Scientist: What surface does this nanobody cover on the bacterial HipA N-terminal subdomain 1 domain-containing protein?

The target is: MGRIANVYYQGRLAGELEEVSNVEYTFAYSESYLIDGVPISFLLPLRQEPYTSEELLPFFDNLVSEGWLQKMQSQYQNIDEHDRFGLLVSNGKDLVGAVTVEPREAEDGTEE

The starting nanobody is: QVQLVETGGGLVQAGGSLRLSCAASGNISSIYEFGWFRQAPGKQRELVAAILTNGSAAYADSVKGRFTISRDNTKGSVYLQMNSLKPEDTAVYYCAAKVLEGRSVITDYWGRGTQVTVSS

Predicted complex (target, then binder):
């Protein structure tokens, strides 16, 4: 049921974003990133515990709100505009800023 | 390059209010996040509030409901309205910005800080 994506910051794996359910989303920094990484956002200070939210976390939702993703949804991917997680991961290499997002469940469901 | 200058700190009685301002100068159109952090003596610097370009904000649990962050993207300014102040809010408050300085380069900038002291 749940969808998982890897989150990269400036080309480095920073953490994991998960849609646990349609009312539970989490982001957790990877252990290696916590050693010497820079927080991907001021809203997400470095910490070991996951961040949780009933909707897509605000930082990631703001990346979806950068105009072009909503336009591409109707033309390309047939994704409901309310499916913010789906919009994010389907366009994860074209996000504004230093962040990219890649789905993790390609073949065996682990990183490539 | 960006410079950040905080104003509005000072001494206030518990239960009182203060409004901090942070003025950015330089390449302000490239600022995509502002944050307010604070550091009390002997403690690590902690997030107080942050705000994104679309106005979405997040707050530390200890200040939620009492503090409000806002920004003026045209002026390159960010504000922190602090109500119902407690002695535990005493700290140096720092303005911070994440600035997009290339297609994939984000640089963090920090102000020098302003002292807030809440007396009981």
């Amino acid at each position: 049921m749940g969808r998982i994506a890897n989150v990269y910051y400036q080309g480095r794996l920073a953490g994991e974003l998960e849609e646990v359910s349609n009312v539970e989303y989490t982001f957790a920094y990877s252990e290696s990133y916590l050693i010497d990484g820079v927080p991907i956002s001021f809203l997400l200070p470095l910490r070991q515990e996951p961040y949780t939210s009933e909707e897509l976390l605000p930082f990631f939702d703001n990346l979806v709100s950068e105009g072009w993703l909503q336009k591409m949804q109707s033309q390309y991917q047939n994704i409901d505009e309310h499916d913010r997680f789906g919009l994010l991961v389907s366009n994860g290499k074209d996000l504004v800023g230093a962040v990219t997002v890649e789905p993790r469940e390609a073949e065996d469901g682990t990183e490539e | 390059q960006v410079q950040l200058v905080e104003t509005g700190g000072g001494l206030v009685q518990a239960g009182g209010s203060l409004r901090l301002s942070c003025a950015a100068s330089g390449n302000i159109s490239s600022i995509y996040e502002f944050g307010w952090f604070r550091q009390a003596p002997g403690k690590q610097r902690e997030l107080v509030a942050a705000i994104l370009t679309n106005g979405s904000a997040a707050y530390a649990d200890s200040v939620k409901g009492r503090f409000t962050i806002s920004r003026d993207n045209t002026k390159g300014s960010v504000y922190l309205q602090m109500n119902s102040l407690k002695p535990e809010d005493t700290a140096v408050y720092y303005c911070a910005a994440k600035v997009l300085e290339g297609r994939s380069v984000i640089t963090d900038y920090w102000g020098r800080g302003t002292q807030v002291t809440v007396s009981s």

Colleague: Mostly loops, around target Phe42 and Gly97, with adjoining helical surface at Asn62 and a strand at Tyr9. Numbering runs sequentially along each chain, without an antibody scheme. All structures and binding outcomes here are computed, not measured.

Scientist: What do binder Ile51 to Ser and Asn54 to Leu do in CDR2?

Colleague: The mutant ranks about the same, so the start remains the incumbent, our best so far. Position 51 hardly meets the target. Leu54 hydrogen-bonds to target Asn62 through its backbone and adds packing against Leu63 and Val96, while contacts elsewhere are both gained and lost.

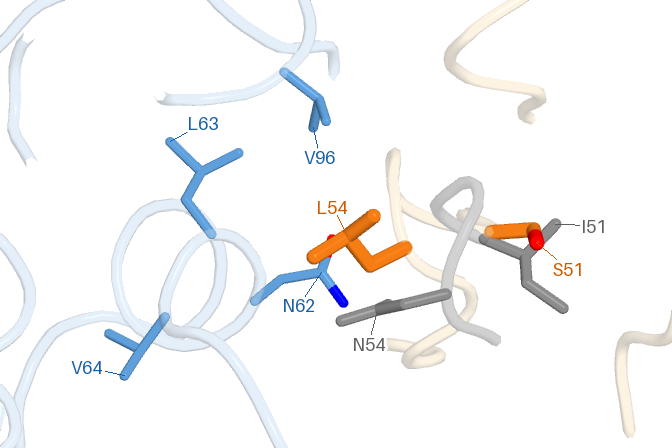
Asn54 to Leu and Ile51 to Ser, old side chains gray and new orange, with target Asn62, Leu63 and Val96 in blue. Each close-up shows one of several predicted models, with close polar atoms joined by dashes; the text follows the consensus of the predictions, so the two can differ.

Scientist: And Gly35 to Gln in CDR1, with Asn54 to Thr?

Colleague: Predicted affinity falls sharply, and no reliable complex emerges. Gly35 lies near target Phe42, where a side chain might crowd, and Asn54 bonds to target Asn62. Either mutation could be responsible.

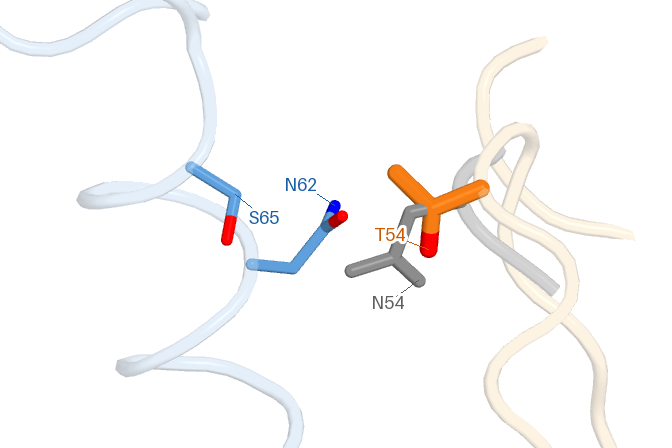
Asn54 to Thr, overlaid on the earlier pose, with target Asn62 and Ser65.

Scientist: What about Leu52 to Glu in CDR2?

Colleague: It ranks worse, and its placement is uncertain. Leucine rests against target Leu43, Pro58 and Asn62, a largely nonpolar patch that probably compensates a carboxylate poorly for losing water.

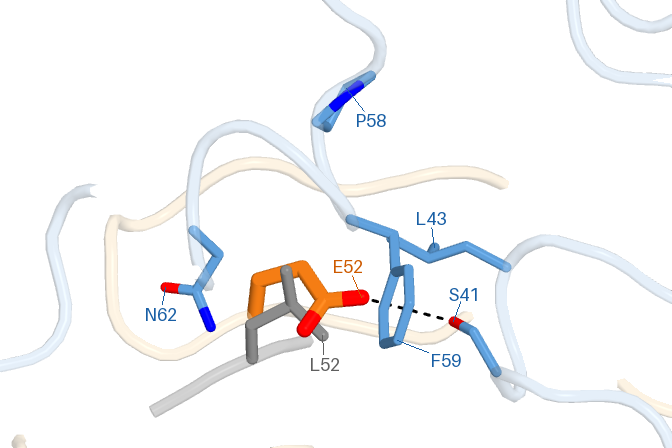
Leu52 to Glu, with target Leu43, Pro58 and Asn62.

Scientist: Arg103 to Lys, in CDR3?

Colleague: Predicted affinity is essentially unchanged, and the incumbent stays. Arginine only grazes target Gly97, and lysine finds no lasting partner.

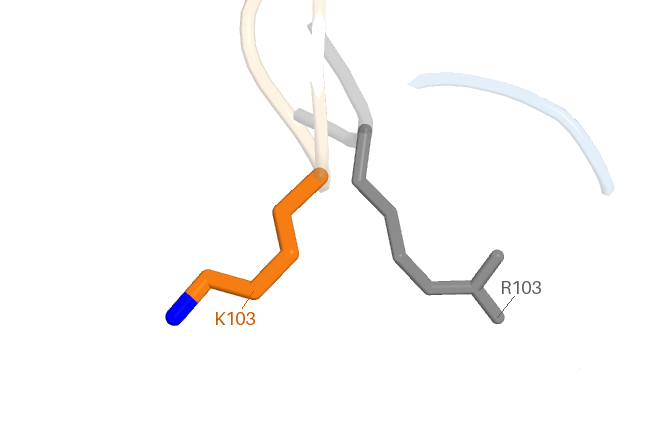
Arg103 to Lys, with no target residue near enough to draw.

Scientist: How about Glu33 to Met in CDR1 and Ser104 to Gly in CDR3?

Colleague: That is a far poorer predicted binder, with no dependable pose. Glu33 hydrogen-bonds to target Ser41 and the Phe42 backbone, which methionine cannot match. Ser104 is peripheral, so I suspect position 33, though the pair doesn't isolate it.

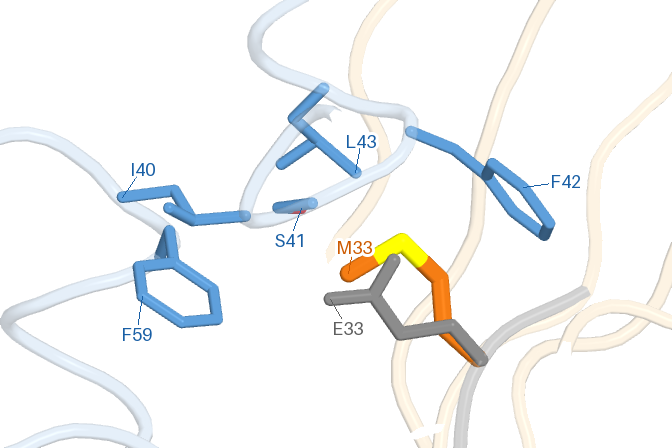
Glu33 to Met on the earlier pose, with target Ser41 and Phe42.

Scientist: And Lys98 to Gln in CDR3?

Colleague: It is expected to hurt greatly. Lysine lies along target Ser41 and Phe42 and bonds to the Pro39 backbone. The mutant cannot be placed reliably, suggesting that this site needs length, positive charge or both.

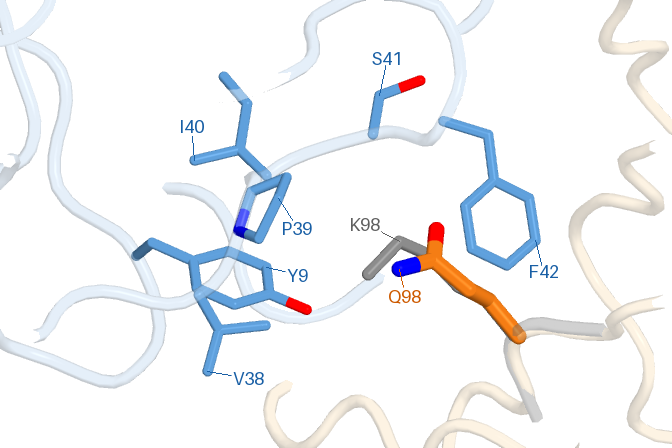
Lys98 to Gln on the earlier pose, with target Pro39, Ser41 and Phe42.

Scientist: What does Tyr32 to Leu do in CDR1?

Colleague: It ranks better and becomes the incumbent. Tyrosine only skims target Tyr9, Ile40 and Phe59, and leucine makes no consistent contact, so the contacts don't explain the gain.

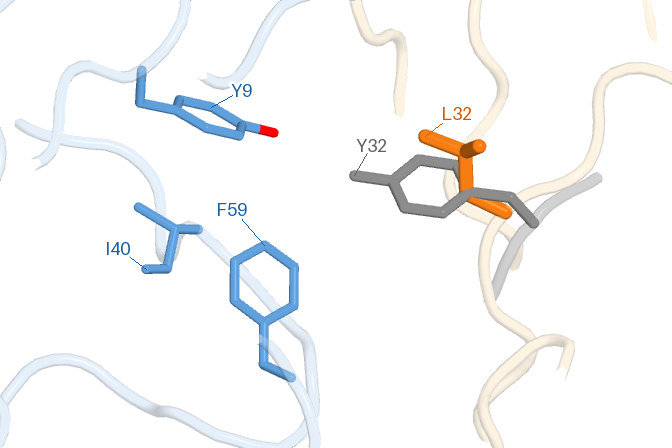
Tyr32 to Leu, with target Tyr9, Ile40 and Phe59.

Scientist: Next door, Glu33 to Tyr with Phe34 to Val?

Colleague: Predicted affinity drops steeply, leaving no convincing pose. A bulky ring probably cannot reproduce glutamate's bonds to target Ser41 and Phe42. Phe34 scarcely reaches the target but might support the nanobody's fold.

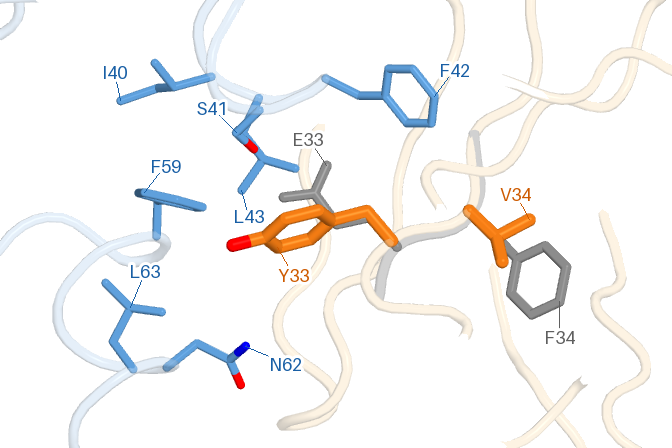
Glu33 to Tyr and Phe34 to Val on the earlier pose, with target Ser41, Phe42 and Leu43.

Scientist: Arg103 to Pro and Val105 to Thr, in CDR3?

Colleague: The mutant ranks level with the incumbent and isn't kept. Before and after, both positions merely brush the target around Gln10, Gly97 and Ala98.

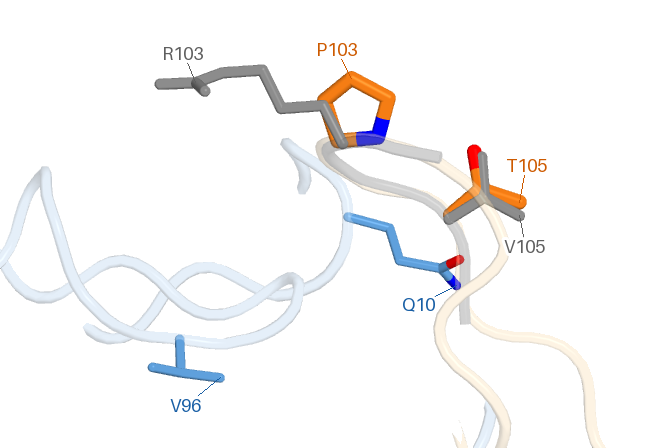
Arg103 to Pro and Val105 to Thr, with target Gln10 and Val96.

Scientist: And Arg103 to Gly with Ile106 to Gly?

Colleague: That ranks worse. Position 106 loses its packing against target Tyr9 and Ala98 and its backbone bond to Gln10, despite new contacts elsewhere. Arg103 has little contact to lose, but two glycines may also loosen CDR3.

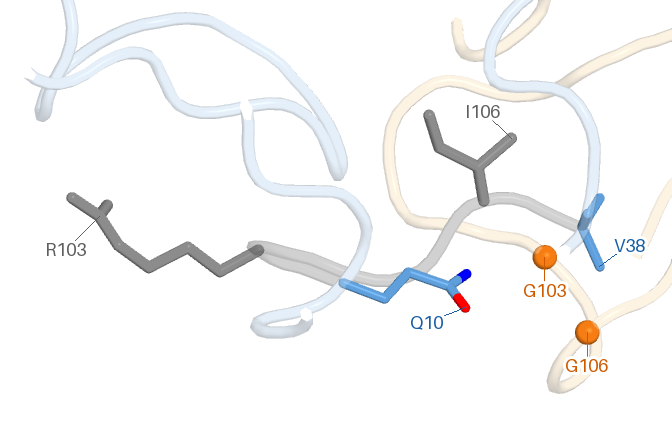
Ile106 to Gly and Arg103 to Gly, the old binder overlaid on the new pose, with target Gln10 and Val38.

Scientist: What about Phe34 to Leu with Leu52 to Arg?

Colleague: It is a much poorer predicted binder, with its position unresolved. As with glutamate, a charge at 52 probably suits the patch around target Leu43 badly, although replacing Phe34 may contribute.

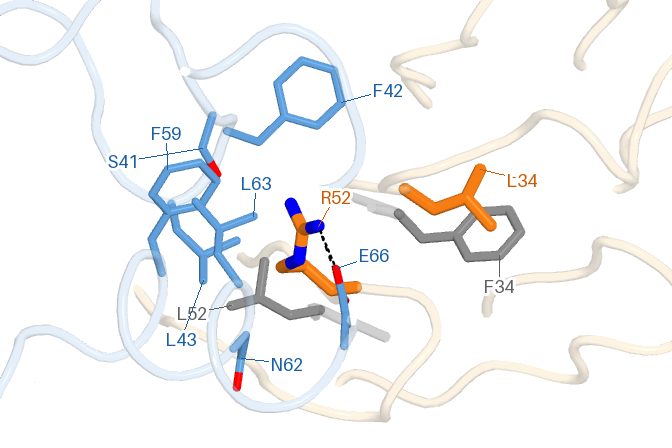
Leu52 to Arg and Phe34 to Leu, with target Phe42, Leu43 and Asn62.

Scientist: Leu100 to Ala and Ile106 to Asp, in CDR3?

Colleague: Predicted affinity rises, and both join Leu32 in the incumbent. Asp106 keeps isoleucine's contacts and adds hydrogen bonds to target Tyr9 and the Ala98 backbone, plausible donors for a carboxylate. Ala100 largely withdraws from target Gly97, while binder Leu32 now settles against Val96 and Gly97. Binder Lys98 loses its bond to Pro39. Neither mutation can take sole credit.

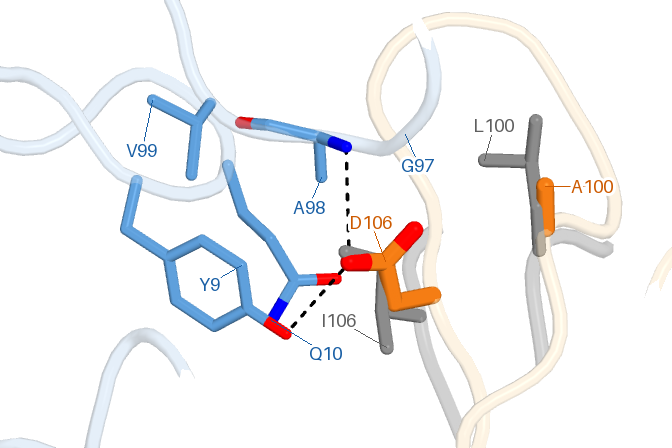
Ile106 to Asp and Leu100 to Ala, with target Tyr9, Gly97 and Ala98.

Scientist: What of Leu32 to Tyr with Asp106 to Gly?

Colleague: The mutant ranks far worse. Gly106 retains only the backbone bond to target Gln10, and Tyr32 touches target Gly97 but not Val96. Both losses may matter, consistent with the earlier mutants at these positions.

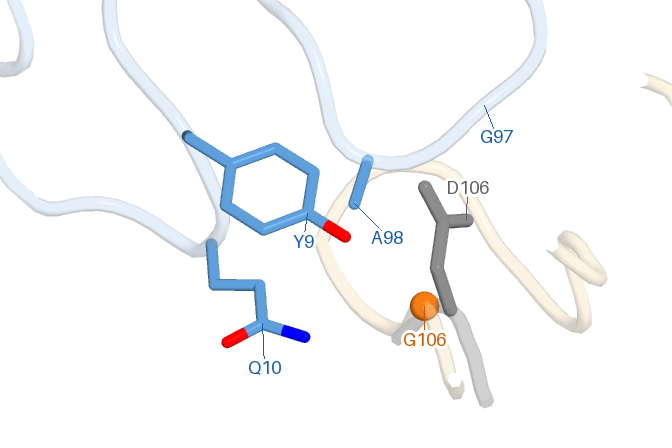
Asp106 to Gly, with target Tyr9, Gln10 and Ala98.

Scientist: Glu33 to Ser together with Leu52 to Gly?

Colleague: They are expected to hurt severely, and no trustworthy pose results. Serine is probably too short for glutamate's bonds, and glycine removes the side chain that now meets target Leu43, Phe59 and Asn62.

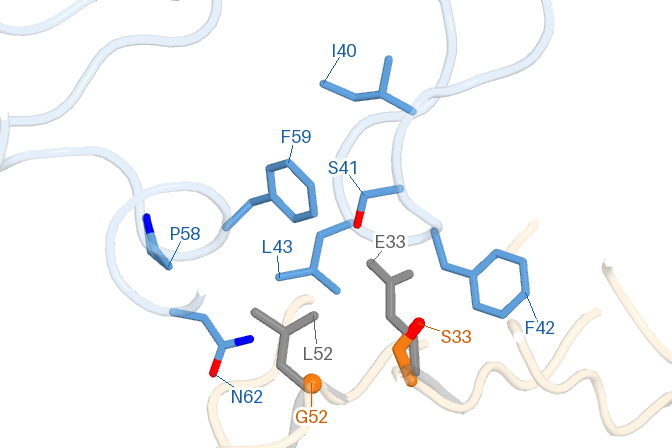
Glu33 to Ser and Leu52 to Gly on the earlier pose, with target Ser41, Leu43 and Phe59.

Scientist: And Asn54 to Asp with Lys98 to Arg?

Colleague: This is a better predicted binder and the new incumbent. Arg98 keeps lysine's current contacts with target Tyr9 and Phe42 and adds bonds to the Pro39 and Ile40 backbone, as its branched, donor-rich tip allows. Asp54 still bonds to target Asn62, though no longer through its backbone, and sits near the like-charged target Asp61. Arginine seems the likelier contributor, but it isn't isolated.

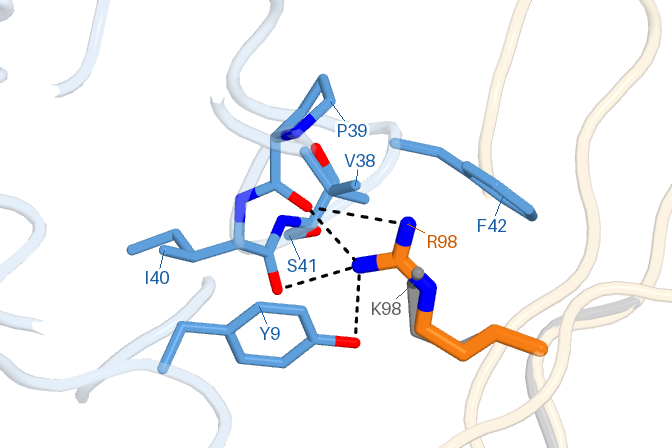
Lys98 to Arg, with target Tyr9, Pro39, Ile40 and Phe42.

Scientist: How about Ala96 to Arg and Asp106 to Lys, in CDR3?

Colleague: Predicted affinity falls a long way, without a credible pose. Ala96 sits against target Phe42, where arginine may not fit, and lysine cannot accept hydrogen bonds as Asp106 does beside target Tyr9 and Ala98.

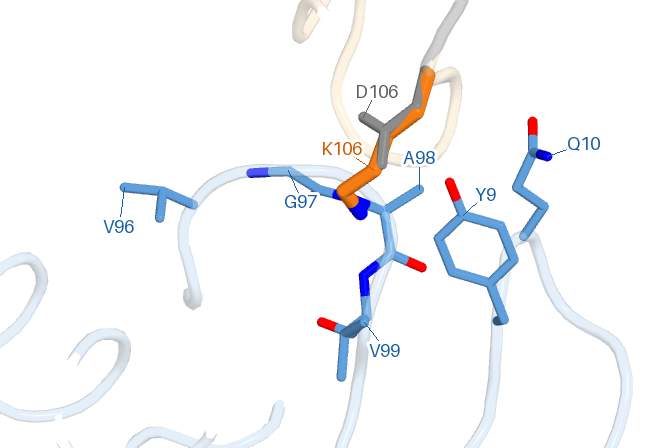
Asp106 to Lys on the earlier pose, with target Tyr9, Gly97 and Ala98.

Scientist: And Glu33 to Val with Ala96 to Met?

Colleague: It ranks much worse and cannot be positioned with confidence. Valine's side chain cannot hydrogen-bond to target Ser41, and methionine may crowd target Phe42. Their effects can't be separated.

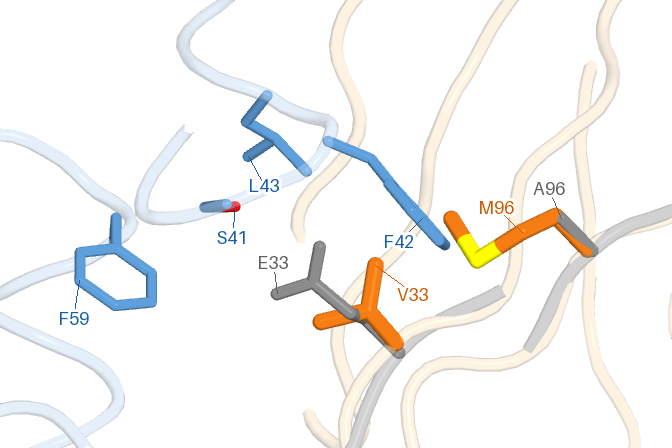
Glu33 to Val and Ala96 to Met on the earlier pose, with target Ser41 and Phe42.

Scientist: Which design is best overall?

Colleague: The one carrying Tyr32 to Leu, Asn54 to Asp, Lys98 to Arg, Leu100 to Ala and Ile106 to Asp. It ranks far better than the start, with a confidently predicted interface.

Its sequence is: QVQLVETGGGLVQAGGSLRLSCAASGNISSILEFGWFRQAPGKQRELVAAILTDGSAAYADSVKGRFTISRDNTKGSVYLQMNSLKPEDTAVYYCAARVAEGRSVDTDYWGRGTQVTVSS

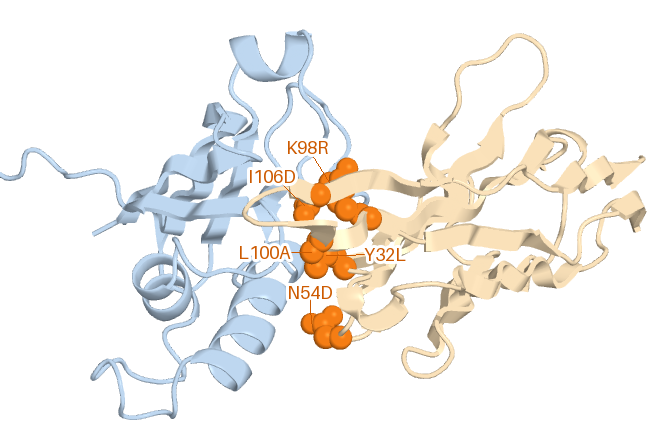
The final complex, target pale blue and binder pale orange, with side chains that differ from the start as orange spheres.

Scientist: So what does this target want from a binder?

Colleague: The predictions favor a nonpolar cradle for target Phe42 and Leu43, built from binder framework residues Phe37 and Leu47 with Ala50, Leu52, Ala58 and Ala96. Around it, they favor side chains that hydrogen-bond to the target's loop backbone and nearby hydroxyls: glutamate at 33, a long cationic donor such as arginine at 98, and aspartate at 106, seen alongside Ala100. Leucine is preferred to tyrosine at 32, while position 103 tolerates change.

They argue against charge at 52 and glutamine at 98. On the weaker evidence of paired mutations, also avoid replacing Glu33 or Phe34, enlarging Gly35 or Ala96, and putting glycine or lysine at 106.